The target is the ApaG protein associated with Co2+ and Mg2+ efflux.

Target sequence: MVQQVTNGIKISAKSTYNGILQQNNQLYYSFNYYISIENESQDTVKLTRRFWTIYDSLSNIDFVEGEGVVGQTPILRPKDQYTYRSNCFLSSTFGAMKGFYKMIDIHTQEEFLVAIPTFQLTTTPSLN

Starting antibody Fv, with VH and VL each numbered sequentially: VH: QVQLVQSGAEVKKPGSSVKVSCKASGGSFSSATIHWVRQAPGQGLEWIGRIVVINDYTNYNQKFKGRATITADKSTSTAYMELSSLRSEDTAVYYCARDKKNSVGALDYWGQGTLVTVSS VL: QIQLTQSPSSLSASVGDRVTITCSASSSVVLLYWYQQKPGKAPKAWIYYERPADSGVPSRFSGSGSGTDYTLTISSLQPEDFATYYCQQYTKKSSTFGGGTKVEIK

Folding the sequences together gives this model.
């Protein structure tokens, strides 16, 4: 599990391998990733957009963006926490994800970025 | 199409003030964030500050805090930047620029620039 | 406030050369932007993060980097690429620009 704090917002990320999926004669490696967002600031903020960079060792870098996360645009008051799970498919057994969230301060309407720390997507379990 | 048109060049004496206007057309002005950036002759870009138009929330580069005032008039779709206590080193081209709506902090619409010359 | 240091401040290069410009931040930043400015013109947004600002930016331009260290690369310099390039970072309350890199004809 990796963590990073940006503008008083703590992002924690981890992933687990979820098996193989075959679609249209193409093999994909499925990964679940778990994100925890904790507001350590004194401001009330809303997550409005996500931006992902996905590294796949056998493919080109992919960029994904969209509104919110898992169909939600959560509002976090001071000390609120929001956790979600989603998935990512790779054509290989090794890759990584990183990115950022666009957030808005509800009171000031000021927009800002929150970094998502780089985490690995791998079929190989972590060693002790 | 978004366009930003600035007021014309000005010549000012040290100690005076200047107010540069930036009229926006195209897109929604009330949802815009307007930035001000200057460039002294032969020098780089320097961020002055910005305004979130919907609620007039401003932030300034610390270097200009106390001398710069950024305002917006929703009825005329015009932003203003006023710089007081002018000195010769304030001679520069002053730009207004707008955040792209679905980006984060990118300044993709720029005014043509306003030359402000401060000389005794 | 985060300081951005561009290197080199200027360079001379020939058409067809590979050019690399660096931007170093005094502390980690989330996103770095690049601008192209030609003499007498306002800057133009050029590279957002690791991708072009719009479809009009030639594919020979690329951005890379993370944390504090970022690069702008021109794989094969063309006559229209002679300009000054600036990096920019944005934080919640402020923005800063690098000092610029002037790319000139050798």
């Amino acid at each position: 599990m990796v963590q990073q704090v940006t503008n008083g917002i703590k992002i924690s990320a981890k992933s687990t391998y979820n098996g193989i999926l075959q679609q249209n004669n193409q093999l994909y490696y499925s990964f679940n990733y778990y994100i925890s967002i904790e507001n350590e600031s004194q401001d009330t903020v809303k997550l409005t957009r996500r931006f992902w960079t996905i590294y796949d060792s056998l493919s080109n870098i992919d960029f994904v963006e969209g509104e919110g996360v898992v169909g939600q645009t959560p509002i976090l008051r001071p000390k609120d926490q929001y956790t979600y799970r989603s998935n990512c498919f790779l054509s290989s057994t090794f890759g990584a994800m990183k990115g950022f969230y666009k957030m808005i301060d509800i009171h000031t309407q000021e927009e800002f970025l929150v970094a998502i720390p780089t985490f690995q997507l791998t079929t190989t379990p972590s060693l002790n | 199409q978004v366009q930003l048109v600035q007021s014309g060049a000005e010549v000012k004496k040290p100690g005076s003030s200047v107010k540069v206007s930036c009229k926006a057309s195209g897109g929604s002005f009330s949802s815009a964030t307007i930035h001000w950036v200057r460039q002294a002759p032969g020098q780089g870009l320097e961020w002055i500050g910005r305004i979130v138009v919907i609620n007039d929330y401003t932030n300034y580069n610390q270097k200009f805090k106390g001398r710069a005032t950024i305002t917006a008039d929703k009825s005329t779709s015009t932003a203003y930047m006023e710089l007081s206590s002018l000195r010769s080193e304030d001679t520069a081209v002053y730009y207004c620029a707008r955040d792209k709506k679905n980006s984060v902090g990118a300044l993709d619409y720029w005014g043509q620039g306003t030359l402000v010359t401060v000389s005794s | 406030q985060i300081q951005l240091t561009q290197s080199p401040s200027s360079l001379s290069a020939s058409v067809g050369d590979r050019v690399t410009i660096t931007c170093s931040a005094s502390s980690s930043v989330v996103l770095l932007y690049w601008y192209q400015q030609k003499p007498g013109k306002a800057p133009k947004a050029w590279i957002y993060y690791e991708r072009p600002a719009d479809s009009g930016v030639p594919s020979r331009f690329s951005g890379s980097g993370s944390g504090t260290d970022y690069t702008l690369t021109i794989s094969s310099l063309q006559p229209e690429d002679f300009a000054t390039y600036y990096c920019q970072q944005y934080t919640k309350k402020s923005s800063t620009f690098g000092g610029g890199t002037k790319v000139e004809i050798k």

All structures and binding outcomes described here are computed predictions, not measurements.

The first mutant combines VH V104I with VL R51Y. The valine, in CDR-H3, rests against target K102, F112 and L113, while the CDR-L2 arginine lies on target F63 and forms a salt bridge with E65. Predicted affinity decreases, and the starting sequence remains the working design. No reliable pose emerges, and neither change can be blamed individually.

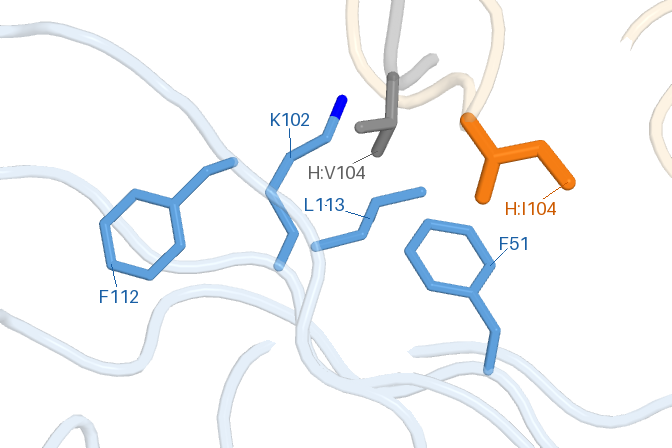
VH V104I near target F51, K102, F112 and L113, with the old side chain gray, the new one orange and target residues blue. Throughout, dashed lines are the polar contacts of just the one model drawn; some don't hold up in repeat predictions, and the text doesn't count them.

VL R51K alters only the arginine that meets target F63 and E65. This mutant is a poorer predicted binder and is set aside. Its placement is uncertain, but the result suggests that keeping a positive charge is not enough in this background.

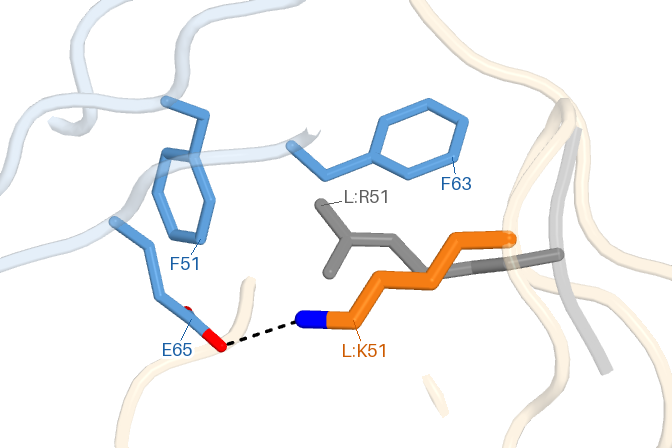
VL R51K with target F51, F63 and E65.

In CDR-H3, VH N102M replaces an asparagine that grazes target R49, F51 and K102. Computed binding stays about level, and the change is not kept. Methionine only brushes target F51, E65 and K102, while VL Y49 gains contact with target K98. Both side chains probably engage too lightly for their polarity to matter.

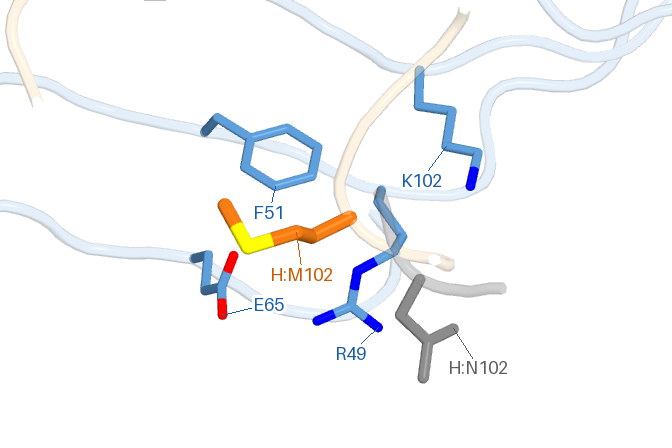
VH N102M among target R49, F51, E65 and K102.

The next mutant pairs VH Y57F, at a CDR-H2 tyrosine lying against target T108 and E110, with VL R51G, which removes the side chain facing target F63 and E65. The modelled interface deteriorates, so both are dropped. With no dependable pose, the effects of losing the hydroxyl and the arginine cannot be separated.

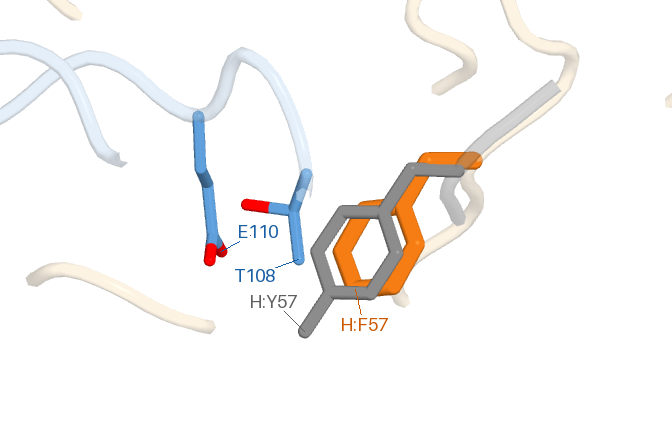
VH Y57F beside target T108 and E110.

VL L31A shortens a CDR-L1 leucine that presses on target F100 and L113. Predicted affinity increases, and this becomes the working design. Alanine makes only glancing contact with target L113, so added packing does not explain the gain. The leucine may have crowded this hydrophobic patch.

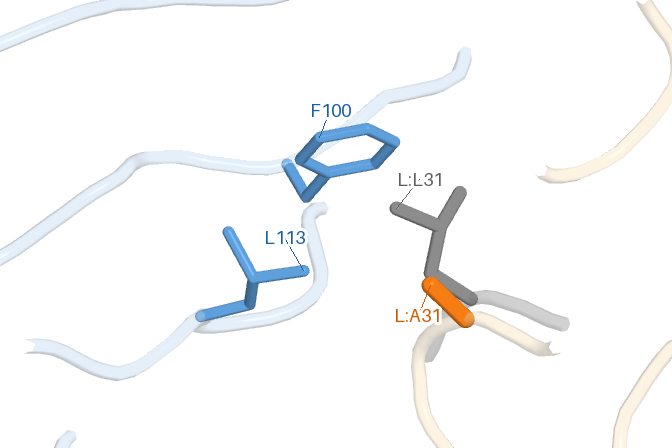
VL L31A facing target F100 and L113.

VL R51G is now made alone, in a working design whose arginine lies on target F63 without a steady salt bridge. The change is predicted to be harmful and is discarded. Glycine holds no lasting contact, although VL K93 gains a backbone hydrogen bond to target E110. Lost packing on the aromatic ring and a more flexible loop are both plausible causes.

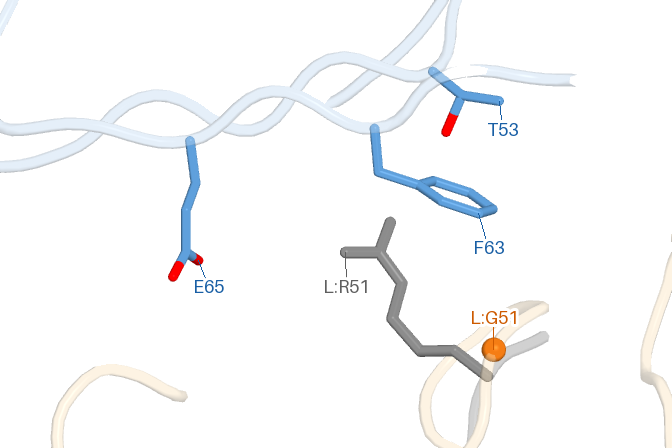
VL R51G with target T53, F63 and E65.

VH V104Y enlarges the valine that here touches target K102, E111, F112 and L113. Predicted affinity is about the same, and valine stays. Tyrosine settles instead on target F51 and F100, while VH S103 gains a backbone hydrogen bond to target K102 and VL K92 meets target D105. One set of contacts seems to be traded for another of similar worth.

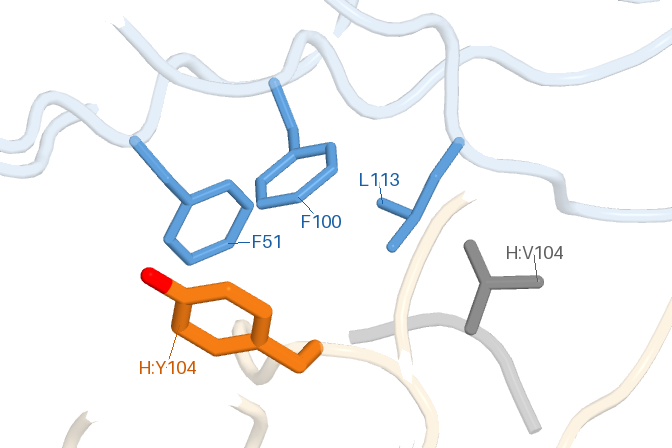
VH V104Y near target F51, F100 and L113, with the earlier binder superimposed on the new pose.

In CDR-L2, VL E50Y removes a glutamate paired with target K98. The change is predicted to be harmless but offers no advantage, and it is not retained. Tyrosine hydrogen-bonds to target T53 and leans on F63, while VH N59 and VL K93 gain polar contacts with target E110. These may compensate for the lost salt bridge.

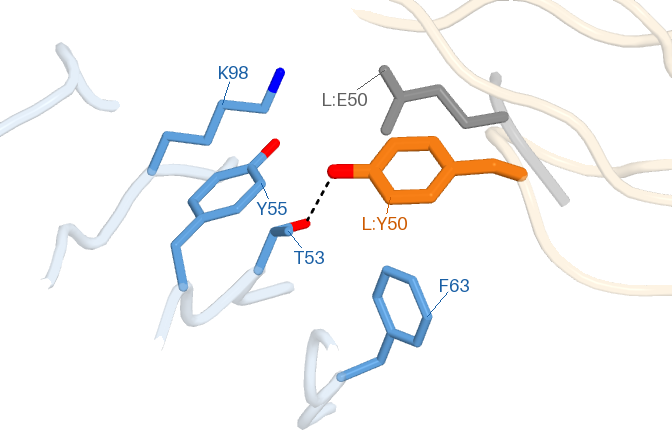
VL E50Y among target T53, Y55, F63 and K98.

Two CDR-L3 changes come together in VL Y90T and S95W. The tyrosine only skims target E111, and the serine has no persistent target contact. Computed binding goes up sharply, and both enter the working design. Neither new residue steadily touches the target. However, VH V104 moves from target K102, E111 and F112 to F51, VH S103 gains a backbone hydrogen bond to target K102, and VL Y49 reaches target F63. The benefit is probably indirect, through a reshaping of neighbouring loops, and cannot be assigned to either change alone.

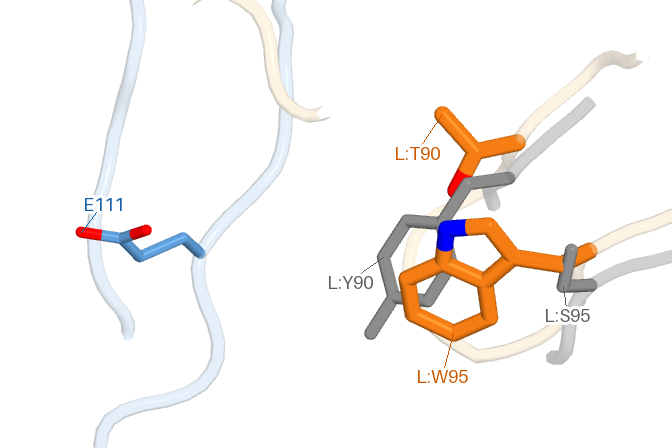
VL Y90T and S95W with target E111.

VH V104F places an aromatic ring where valine now rests on target F51. The result is a poorer predicted binder, so valine is kept. Phenylalanine spreads across target R49, R50, F51, F100, K102 and L113. VL Y49 and VL R51 both gain contact with target F51, and the former loses target F63. Since tyrosine was tolerated earlier, size alone is an unlikely explanation; in this background, the ring may disturb the seating of CDR-L2.

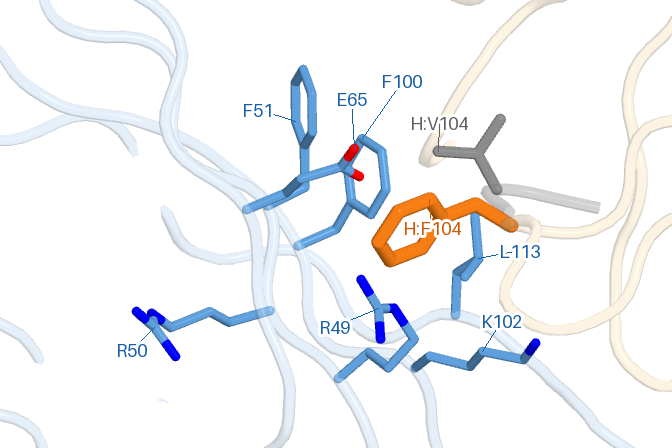
VH V104F among target R49, R50, F51, F100, K102 and L113.

VH N55H replaces a CDR-H2 asparagine that hydrogen-bonds to the backbone of target T108. Predicted affinity decreases steeply, and the change is rejected. Histidine lies against target Q109, which loses its contacts with VH V52 and VH I54, while VH Y57 leaves target T108 and hydrogen-bonds to E110. The compact amide likely anchors this loop in a way the bulkier ring cannot.

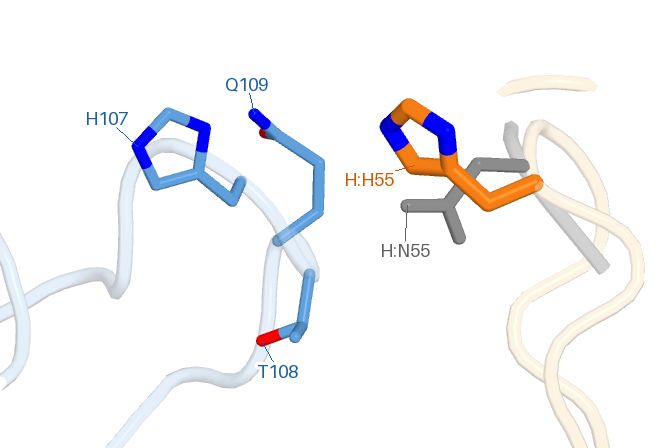
VH N55H beside target H107, T108 and Q109.

VL V30L is combined with VL E50D. The valine contacts target T6, F100, L113 and A115; the glutamate hydrogen-bonds to target Y55, lies on F63 and pairs with K98. Computed binding goes down markedly, and neither is kept. Leucine retains only target T6 and L113, while aspartate keeps target K98 but exchanges Y55 and F63 for T53. VL R51 also turns from target E65 to T53, and VL Y49 loses target F63. Side-chain length appears to matter at one or both sites, even with chemistry conserved.

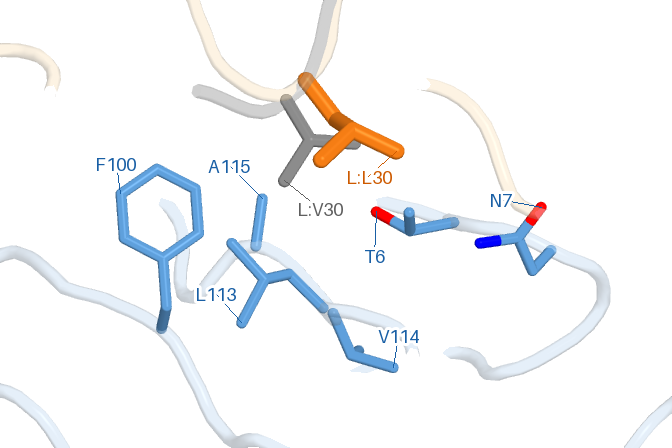
VL V30L with target T6, F100, L113 and A115.

VL R51K is made again in the current working design, where arginine touches target F63 and pairs with E65. This time it is predicted to be helpful and is carried forward. Lysine keeps both interactions and VL V30 loses target A115, so the contacts do not explain the gain. The intervening changes may have positioned CDR-L2 to suit the shorter side chain.

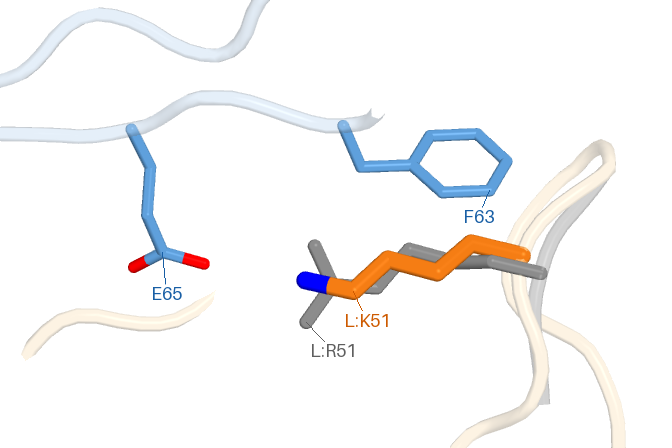
VL R51K facing target F63 and E65.

VL Y33N and VL E50S replace, respectively, a CDR-L1 tyrosine that grazes target L113 and the glutamate engaging target Y55, F63 and K98. The modelled interface deteriorates greatly, and both are discarded. Asparagine has no stable target contact, serine scarcely reaches target F63, and VL K93 loses its salt bridge to target E110. Losing the glutamate's interactions, without the compensation tyrosine offered there, is a plausible cause, though VL Y33N may contribute.

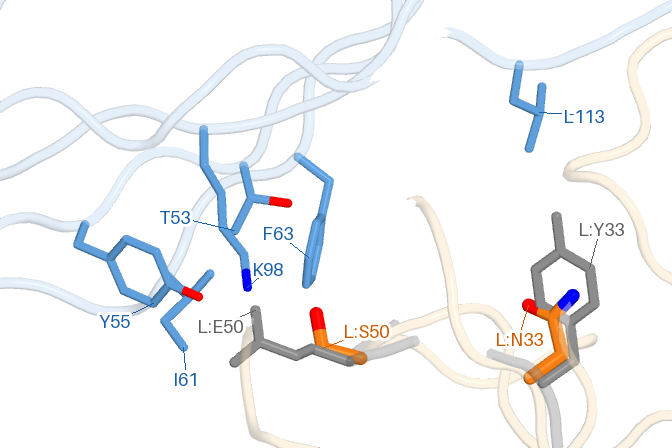
VL Y33N and E50S with target Y55, F63, K98 and L113.

The best design overall carries VL L31A, R51K, Y90T and S95W. It is a far better predicted binder than the start, with a confidently modelled interface.

Final sequence: VH: QVQLVQSGAEVKKPGSSVKVSCKASGGSFSSATIHWVRQAPGQGLEWIGRIVVINDYTNYNQKFKGRATITADKSTSTAYMELSSLRSEDTAVYYCARDKKNSVGALDYWGQGTLVTVSS VL: QIQLTQSPSSLSASVGDRVTITCSASSSVVALYWYQQKPGKAPKAWIYYEKPADSGVPSRFSGSGSGTDYTLTISSLQPEDFATYYCQQTTKKSWTFGGGTKVEIK

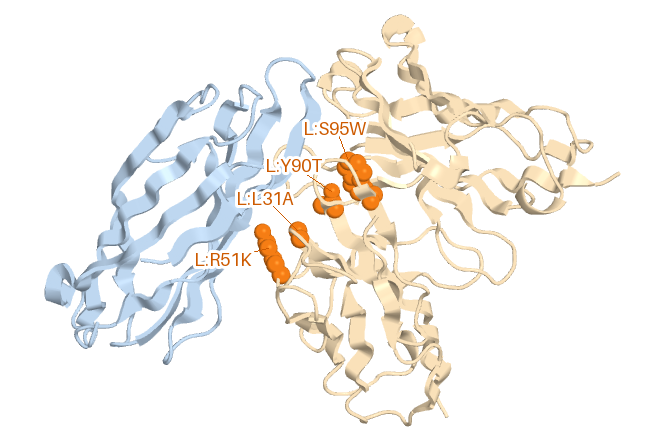
The final complex, with the target pale blue, the binder pale orange and side chains differing from the start as orange spheres.

Against this target, the predictions favor compact hydrophobic residues on the exposed nonpolar strands: valine at VH 104 on target F51, and valine and alanine at VL 30 and 31 around target F100. They favor complementary charges nearby, with VL E50 meeting target K98 and a basic residue at VL 51 meeting target E65, both joining VL Y49 on target F63. Whether lysine or arginine serves better depends on the background. In CDR-H2, they favor asparagine at VH 55, bonded to the backbone of target H107 and T108, and in CDR-L3, the pairing of VL T90 and W95 despite its lack of steady target contact. Salt bridges from VH R50 and VL K93 to target E110, and from VL K92 to target D43, also support the modelled interface, though these positions are never varied.

The predictions disfavor glycine at VL 51, histidine at VH 55, and the paired changes that shorten VL E50. They also caution against adding bulk merely to touch more of the target, as with phenylalanine at VH 104.